# Substitutions in a nanobody designed against a DinB-like protein

The nanobody covered a largely helical surface of a DinB-like domain-containing protein from Bacilli. Aromatic and aliphatic side chains lay there among histidines and other polar residues, and neighbouring loops added arginines and a further tryptophan. All structures and binding effects were predicted by computation, with no experimental measurement.

Target sequence: MNKKEMLLEECETSLAALLNRINSIPTRKRSLSIEADQRDKNFRDVLMHVCEWQAMLERWYREGMDGDLPAMPAPGYKWRDLALLNQQIWTNYQDVTLHHALKKLKLSHARVIRLIECHTNEELTTKKHFKWTKSSDLYTYFAANTFQHYRWALKACDIIALKIEKNIRMEKVK

Starting nanobody sequence: EVQLVESGGGVVQPGGSLRLSCVASRISSNVYIDAWYRQTPGNQRDWLATINILGLPYYADSVKGRFTVSRDNAKNTVYLQMNSLRPEDTALYYCRDSFNDYWGQGTLVTVSS

Structure prediction before any mutation:
Amino acid sequence: MNKKEMLLEECETSLAALLNRINSIPTRKRSLSIEADQRDKNFRDVLMHVCEWQAMLERWYREGMDGDLPAMPAPGYKWRDLALLNQQIWTNYQDVTLHHALKKLKLSHARVIRLIECHTNEELTTKKHFKWTKSSDLYTYFAANTFQHYRWALKACDIIALKIEKNIRMEKVK
Amino acid sequence: EVQLVESGGGVVQPGGSLRLSCVASRISSNVYIDAWYRQTPGNQRDWLATINILGLPYYADSVKGRFTVSRDNAKNTVYLQMNSLRPEDTALYYCRDSFNDYWGQGTLVTVSS
């Protein structure tokens, strides 16, 4: 398999693993927020974080392919400001339901897959091929915001799910 | 608990070099190390370098041209190569996972004749 084919396969496999972990929690408990010293308190927080990063990727792509140099990671933020940006993203989505977040992620994933499919393996893997990707390649931009981010999200959701599972066990003892 | 663990600090003469490493304490941790900072007593931590999720490096003006940040994604390890060290580079050096907002405990670098 070439890198494009591997990328597409990794995207599908890692998204499926993420969704399966969330679905392993009973529906009545899926929207629970955990008590923890961390930004993301529930599955919605994790999913909307991934969705927003994919929206940023789509903006970089759109503006970049139109001939502009997009502000990265976002207008008003430098890469050294990542923690601040991620906290702002968290704040912006507190009124979104888990159901809506799942729907948004699946749609966002489909859009990004279509963008990947529009490029040849050579276009994806040739460094400096597009001005807006700087000294990197388009593959790296897609990989970071798809399967690599889904793997991070799976680990984040596993932490949340383990605490929910402990809560369920504690209810049965009572 | 996840900890970031810096290594490679020590005592070096002016003009010397050191290479710092940073890893997570647990292999299965949800860690993405991306940055280096340093701190002198009585001061806030100063940003030095970031290597972003796209593999692109960024540097503070005070270290540009002398320090190089790099990342080995297979090992989830971040490095800081420090060349042409000066006495004012003496500090406690921290790595950071800005994605999850984790900090290391620091490794001491002393540059003195």
């Amino acid at each position: 398999m070439n890198k494009k084919e591997m990328l597409l396969e990794e995207c599908e496999t890692s998204l499926a693993a993420l969704l399966n972990r969330i679905n392993s929690i009973p529906t009545r408990k899926r929207s629970l927020s955990i008590e923890a010293d961390q930004r993301d308190k529930n599955f919605r927080d994790v999913l909307m974080h991934v969705c927003e990063w994919q929206a940023m990727l789509e903006r970089w792509y759109r503006e970049g392919m139109d001939g502009d140099l997009p502000a990265m990671p976002a207008p008003g933020y430098k890469w050294r400001d990542l923690a601040l940006l991620n906290q702002q993203i968290w704040t912006n989505y507190q009124d979104v339901t888990l159901h809506h977040a799942l729907k948004k992620l699946k749609l966002s994933h489909a859009r990004v897959i279509r963008l990947i499919e529009c490029h040849t393996n050579e276009e994806l893997t040739t460094k400096k091929h597009f001005k807006w990707t700087k000294s990197s390649d388009l593959y790296t931009y897609f990989a970071a915001n798809t399967f690599q981010h889904y793997r991070w999200a799976l680990k984040a959701c596993d932490i949340i799910a383990l605490k929910i599972e402990k809560n369920i066990r504690m209810e049965k003892v009572k | 608990e996840v900890q970031l663990v810096e290594s490679g600090g020590g005592v070096v003469q002016p003009g010397g070099s050191l290479r710092l490493s940073c890893v997570a304490s647990r292999i299965s941790s949800n860690v993405y190390i991306d940055a280096w900072y340093r701190q002198t007593p009585g001061n806030q931590r100063d940003w030095l370098a970031t290597i972003n999720i796209l593999g692109l490096p960024y540097y503070a003006d005070s270290v540009k041209g002398r320090f190089t940040v790099s990342r080995d994604n297979a090992k989830n390890t971040v490095y800081l190569q420090m060349n042409s060290l000066r006495p004012e580079d003496t500090a406690l050096y921290y790595c950071r996972d800005s994605f999850n907002d984790y900090w290391g405990q620091g490794t001491l670098v002393t540059v003195s004749s």

Numbering is sequential along each chain and follows no antibody scheme. Initially, binder loop CDR2 gathered around target Trp79, CDR3 reached target Arg39, His49, Leu82, His149 and Trp152, and CDR1 lay beside target Trp152 and Lys155. Each round altered the best binder so far, called the parent, and was compared with it.

1. Phe99Asn replaced a CDR3 ring that lay against target His49, Leu82, His149 and Trp152, while its backbone hydrogen-bonded to Arg39. Computed binding went up, and the variant became the parent. Asn99 hydrogen-bonded to target Arg39 and Asn86 and still touched Leu82, and binder Arg96 gained a bond to the backbone of target Arg80. An amide may have suited this partly polar site, at least in this parent.

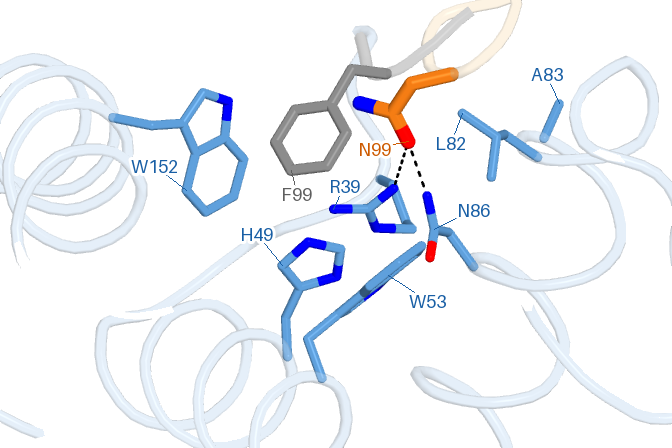
Phe99Asn near target Arg39, His49, Leu82 and Asn86, with the old side chain in gray, the new one in orange and target residues in blue. The close-ups each come from a single predicted structure, whose polar contacts are dashed; only those that persist from model to model count as bonds in the text.

2. Ile53Pro, Leu54Phe and Asn100Ser were made together. In CDR2, Ile53 touched target Trp79, and Leu54 met target Trp79, Tyr141 and Ser136; Asn100 in CDR3 had no consistent partner. The combination outperformed the parent in silico and was carried forward. Pro53 stayed against target Trp79, Phe54 spread across target Trp60, Trp79, Thr140, Tyr141 and Ala144, and Ser100 hydrogen-bonded to target Trp152. Broader packing, a stiffer loop or the added bond could each have contributed.

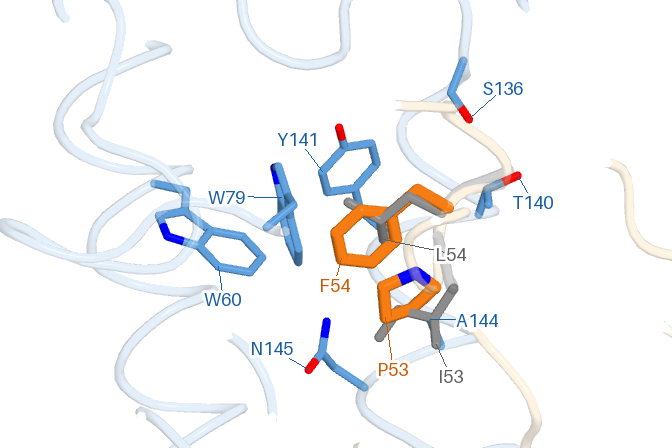
Leu54Phe and Ile53Pro beside target Trp60, Trp79, Thr140, Tyr141 and Ala144.

3. Ser28Leu, Tyr58Gly and Ser98Gly altered all three CDRs. Ser28 grazed target Lys155, Tyr58 lay against and hydrogen-bonded to target Trp79, and Ser98 touched target Leu82 and Ala83, with a backbone bond to Asn86. The variant was predicted to bind far more weakly and was discarded. Leu28 and Gly58 made no lasting contact, Gly98 only brushed target Ala83, and binder Asn99 and Ser100 lost bonds to target His49 and Trp152. Removing the ring and loosening CDR3 were plausible causes that this round could not separate.

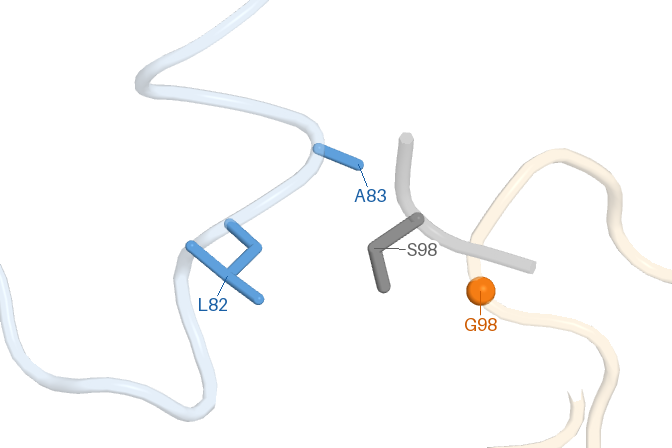
Ser98Gly with target Leu82 and Ala83.

4. Tyr58Arg exchanged the CDR2 phenol that rested on and hydrogen-bonded to target Trp79 for a positively charged side chain. Computed binding went down sharply, so the parent stayed. The variant could not be placed reliably on the target, leaving its contacts unknown. A flexible arginine may have been a poor replacement for an aromatic ring beside the target indole.

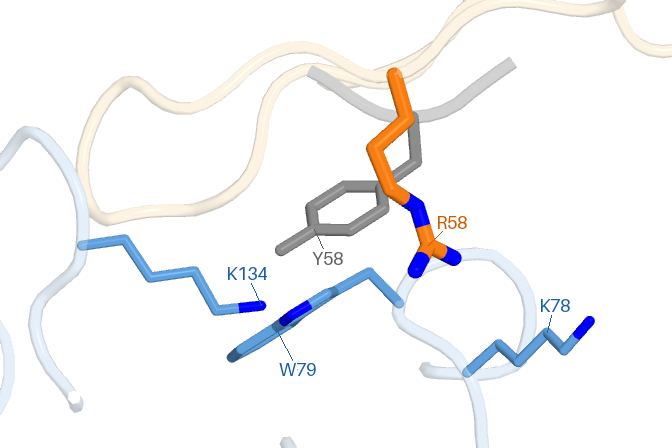
Tyr58Arg near target Lys78, Trp79 and Lys134.

5. Leu56Trp enlarged a CDR2 residue that leaned on target Lys134. The result was far inferior by the score and was not kept. Trp56 touched the same lysine, but binder Tyr58 lost its hydrogen bond to target Trp79, and contacts shifted at binder Asn30 and Asn99. The bulky indole may have disturbed the seating of CDR2, although these changes hardly explained so large a loss.

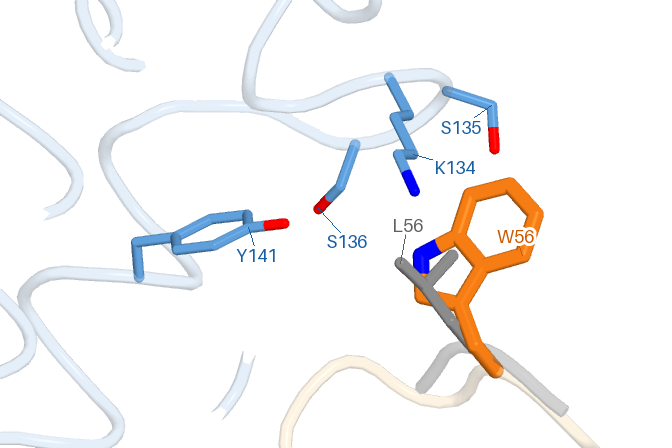
Leu56Trp beside target Lys134, Ser135, Ser136 and Tyr141.

6. Asn30Gly removed the side chain of a CDR1 residue that touched target Lys155 and Ala156 and made a backbone hydrogen bond to Trp152. Predicted binding was about the same, and the parent was retained. Gly30 only skimmed target Arg151, Trp152 and Lys155, while binder Ile27 settled against target Lys155 and binder Asn99 bonded to target His149. The old contacts were probably either minor or offset by the new ones.

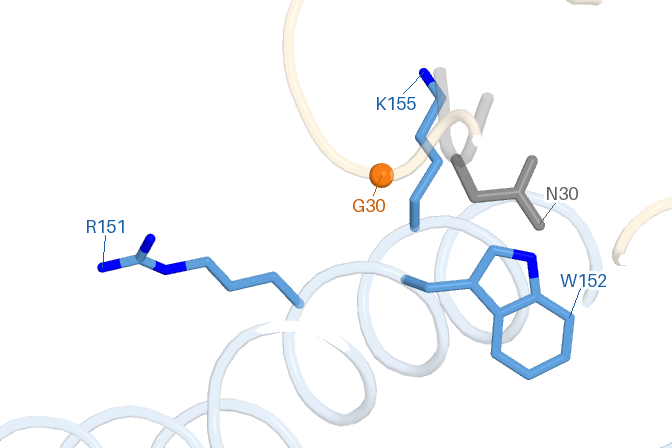
Asn30Gly near target Arg151, Trp152 and Lys155, with the old binder overlaid on the new pose.

7. Ile27Asn put a polar group at a CDR1 position in marginal contact with target Lys155. The variant roughly matched the parent in silico and was not adopted. Asn27 touched that lysine just as lightly, suggesting that this position lay too near the rim for its hydrophobicity to matter.

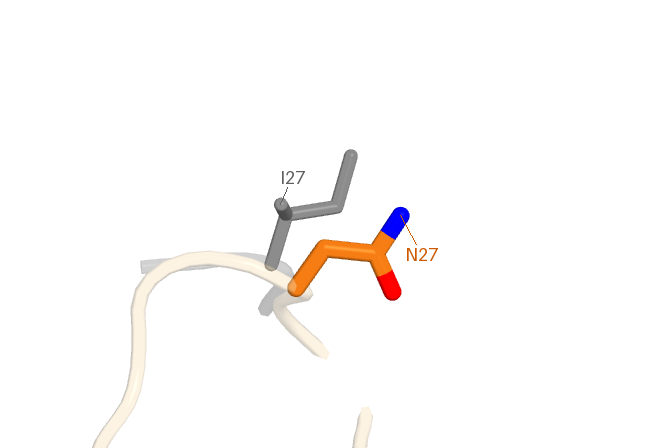
Ile27Asn, with no target residue close enough to be drawn.

8. Asn30Gln, Phe54Tyr and Tyr102His were combined. Asn30 contacted target Trp152, Lys155 and Ala156, Phe54 occupied the patch around target Trp60 and Tyr141, and Tyr102 in CDR3 grazed target Gln38. Computed binding hardly moved, and the parent stayed. Tyr54 preserved the ring contacts and added hydrogen bonds to target Asn145 and, through its backbone, Ser136. Gln30 and His102 only brushed target Trp152 and Asp37, respectively. The new bonds may merely have repaid the cost of shedding water, or opposing effects may have cancelled.

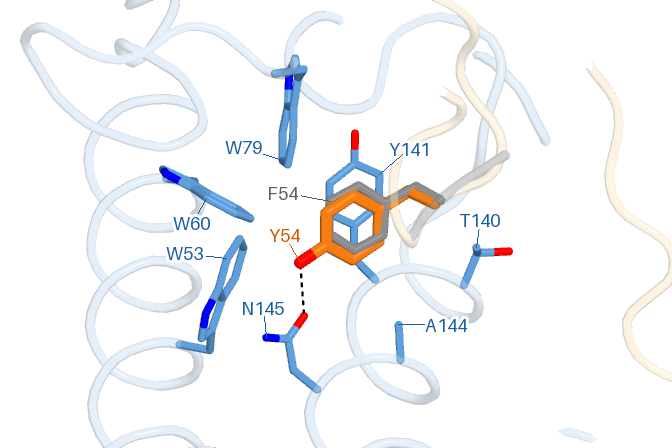
Phe54Tyr among target Trp60, Trp79, Tyr141 and Asn145.

9. Thr50Trp replaced a small CDR2 side chain that sat against target Trp79. This design underperformed badly in silico and was dropped. No dependable model of the complex emerged, so crowding could only be inferred: the space beside the target tryptophan was probably too small for another indole.

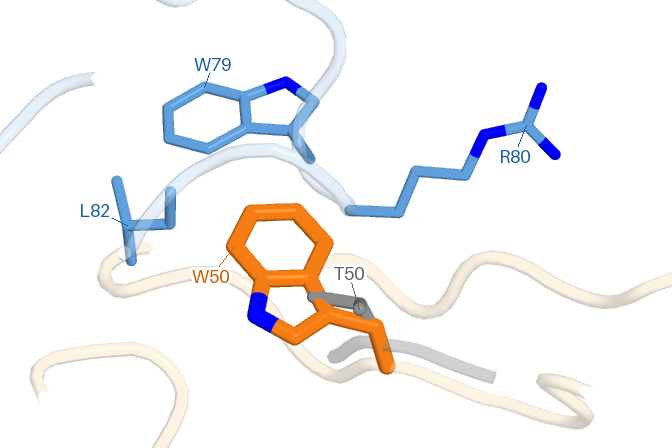
Thr50Trp with target Trp79, Arg80 and Leu82.

10. Asn52Asp introduced a negative charge at another CDR2 position touching target Trp79. The substitution was expected to hurt binding and was rejected. Asp52 kept the contact, while binder Asn30 lost its backbone bond to target Trp152. Because aspartate and asparagine are similar in shape, the cost of partly burying a charge against the indole was a likely cause.

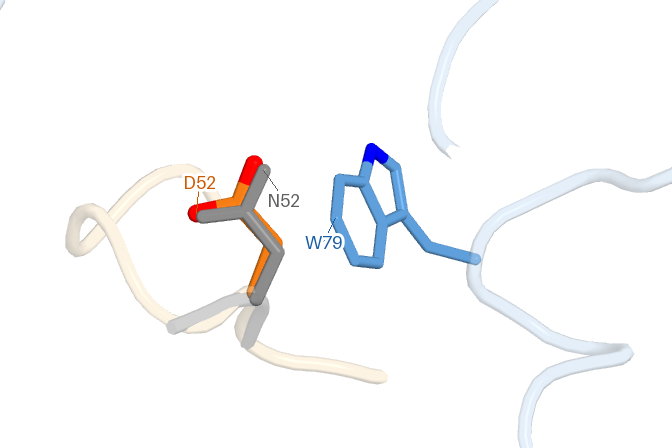
Asn52Asp beside target Trp79.

11. Phe54Ile removed the CDR2 ring that spanned target Trp60, Trp79, Thr140, Tyr141 and Ala144. The variant was comparable by the score, and Phe54 was retained. Ile54 reached only target Thr140 and Tyr141, and binder Thr50 and Leu56 lost contact with target Trp79 and Lys134. A smaller hydrophobic group apparently sufficed, which cautioned against crediting the gain in round 2 to phenylalanine alone.

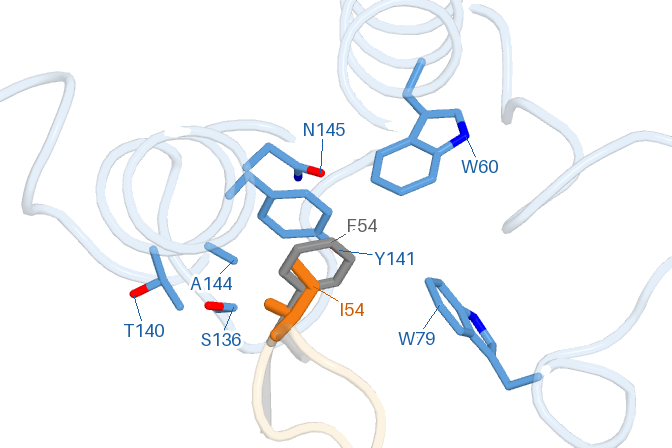
Phe54Ile near target Trp60, Trp79, Thr140 and Tyr141.

12. Asp34Lys reversed the charge of a CDR1 residue that made only glancing contact with target Leu82. Computed binding went down steeply, and the parent was kept. The variant's position on the target was too uncertain to assign contacts, and the slight original contact did not explain the loss. A longer, positive side chain might have crowded the interface or disturbed the binder's own loops.

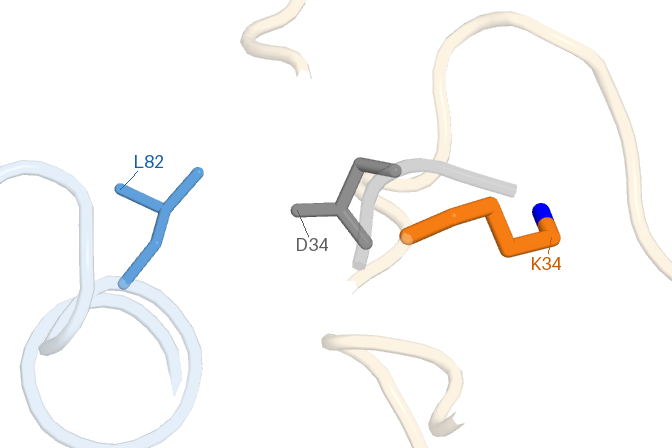
Asp34Lys with target Leu82.

13. Ser98Gly, this time alone, changed the CDR3 residue that touched target Leu82 and Ala83 and bonded through its backbone to Asn86. The design was predicted to bind more weakly and was set aside. Gly98 formed a backbone-to-backbone bond with target Ala83, but neighbouring Asn99 lost its bond to target His49 and its contact with Trp152. Serine probably helped hold the loop in position. The loss was smaller than in round 3, suggesting that the other substitutions there had added to the damage.

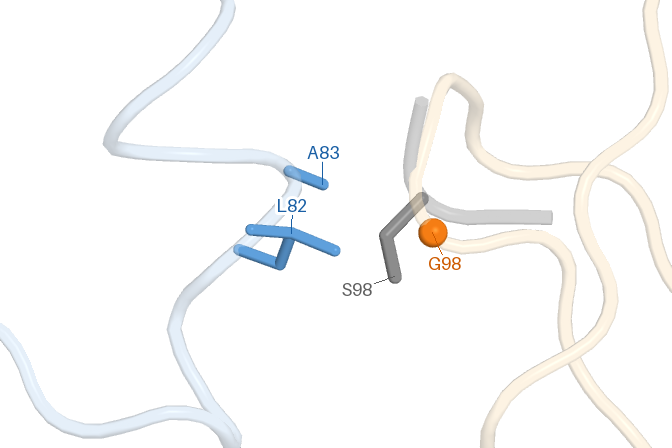
Ser98Gly beside target Leu82 and Ala83.

14. Tyr32Gly removed a CDR1 ring that had no persistent contact with the target. The variant was superior by the score and became the parent. Gly32 also made no steady contact, but binder Ser98 and Asp101 gained hydrogen bonds to target Arg39, and binder Asn99 gained one to target His149. Meanwhile, binder Asn30 let go of target Trp152, Lys155 and Ala156. The benefit appeared indirect, perhaps because losing the ring let CDR3 settle more closely.

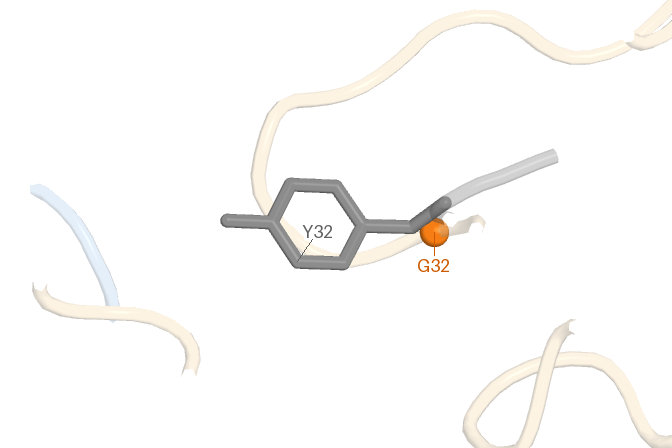
Tyr32Gly, with no target residue near enough to be shown.

15. Asn30Asp placed a charge on the CDR1 residue that now rested against target Gln148. Computed binding was essentially unchanged, and the parent stayed. Asp30 held the same contact, consistent with a tolerant edge position where a carboxylate could remain hydrated.

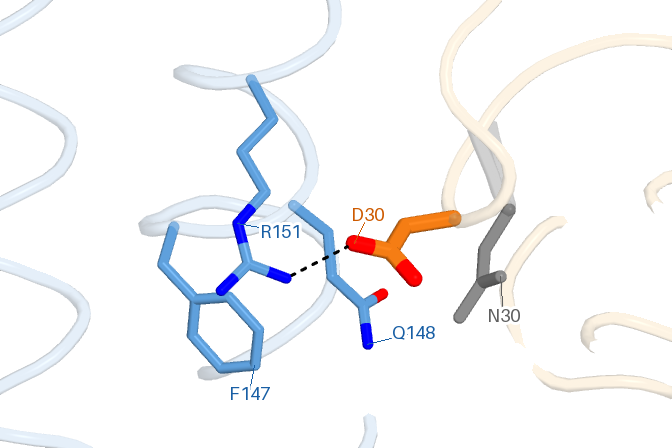
Asn30Asp near target Phe147, Gln148 and Arg151.

16. Asn99Phe restored the original CDR3 residue in place of one that hydrogen-bonded to target His49, His149 and Arg39 and touched Trp152. The two designs performed about equally in silico, and Asn99 remained. Phe99 kept the backbone bond to target Arg39 and lay against His49, Trp53, Leu82, His149 and Trp152. Ring packing apparently made up for the lost hydrogen bonds, so the advantage of asparagine in round 1 seemed to depend on the surrounding sequence.

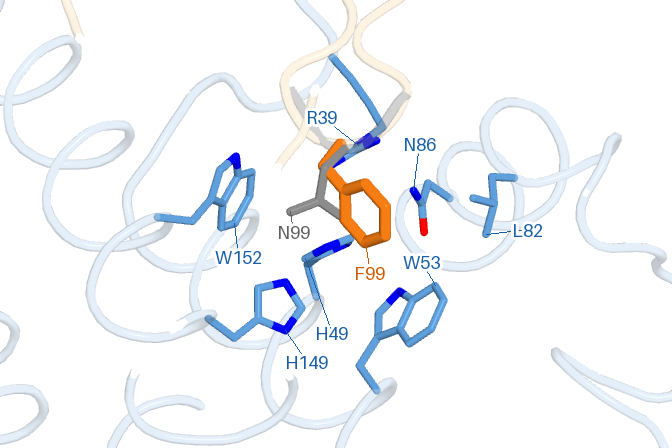
Asn99Phe among target Arg39, His49, Trp53, Leu82, His149 and Trp152.

17. Ser28Gln lengthened a CDR1 side chain that scarcely reached target Lys155. It was expected neither to help nor to hurt appreciably and was not carried forward. Gln28 made the same faint contact, probably leaving its extra length in solvent.

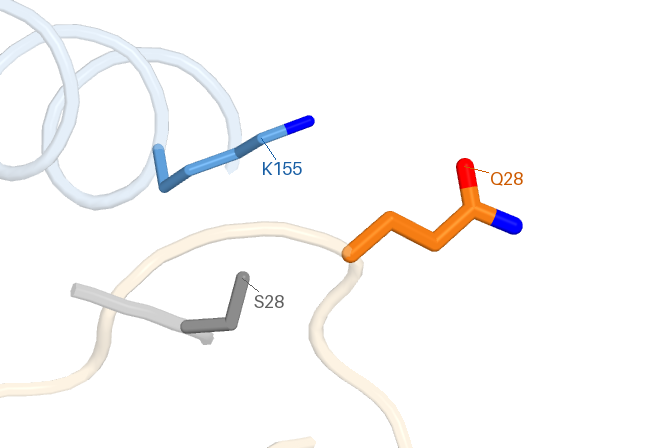
Ser28Gln near target Lys155, with the old binder overlaid on the new pose.

18. Tyr102Lys replaced a CDR3 residue that hydrogen-bonded to target Gln38. Predicted binding stayed about level, and the parent was retained. Lys102 bonded instead to the backbone of target Asp37, apparently trading one peripheral polar contact for another of similar value.

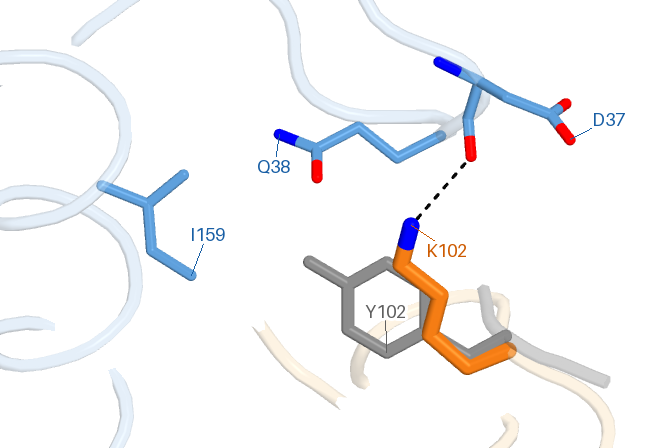
Tyr102Lys with target Asp37, Gln38 and Ile159.

The best design overall came from round 14 and carried Tyr32Gly, Ile53Pro, Leu54Phe, Phe99Asn and Asn100Ser. It was predicted to bind far more tightly than the starting nanobody, and its interface was modelled with confidence.

Final nanobody sequence: EVQLVESGGGVVQPGGSLRLSCVASRISSNVGIDAWYRQTPGNQRDWLATINPFGLPYYADSVKGRFTVSRDNAKNTVYLQMNSLRPEDTALYYCRDSNSDYWGQGTLVTVSS

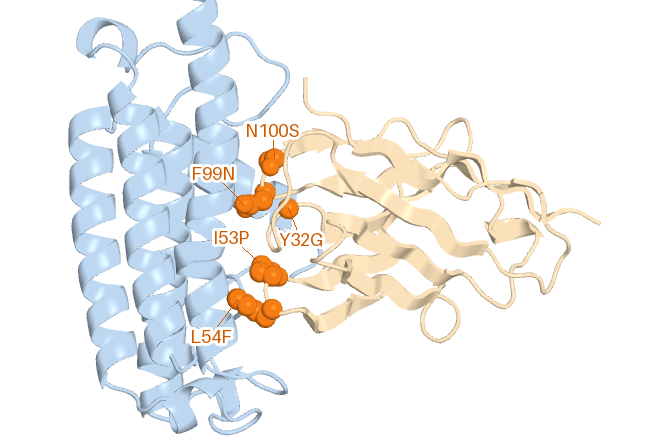
The whole final complex, with the target in pale blue, the binder in pale orange and the side chains that differ from the start as orange spheres.

The predictions favoured an interface carried by CDR2 and CDR3. Around target Trp79, the preferred binder residues were a small Thr50, a neutral Asn52 and an aromatic Tyr58, accompanied by Pro53, whose own effect was never isolated. Binder position 54 covered the patch at target Thr140 and Tyr141, where a hydrophobic side chain served about equally whether aromatic or aliphatic.

In CDR3, the predictions favoured serine over glycine at position 98, beside target Leu82 and Ala83, and a loop seated to hydrogen-bond with target Arg39, His49, Asn86, His149 and Trp152. Binder position 99 ultimately accepted either an amide or a phenyl ring. Glycine was preferred to tyrosine at binder position 32, whereas positions 27, 28, 30 and 102 tolerated the single substitutions tried without benefiting from them. The binder changes to avoid, on this computed evidence, were tryptophan at 50 or 56, a negative charge at 52, loss of the ring at 58, lysine in place of Asp34 and glycine at 98.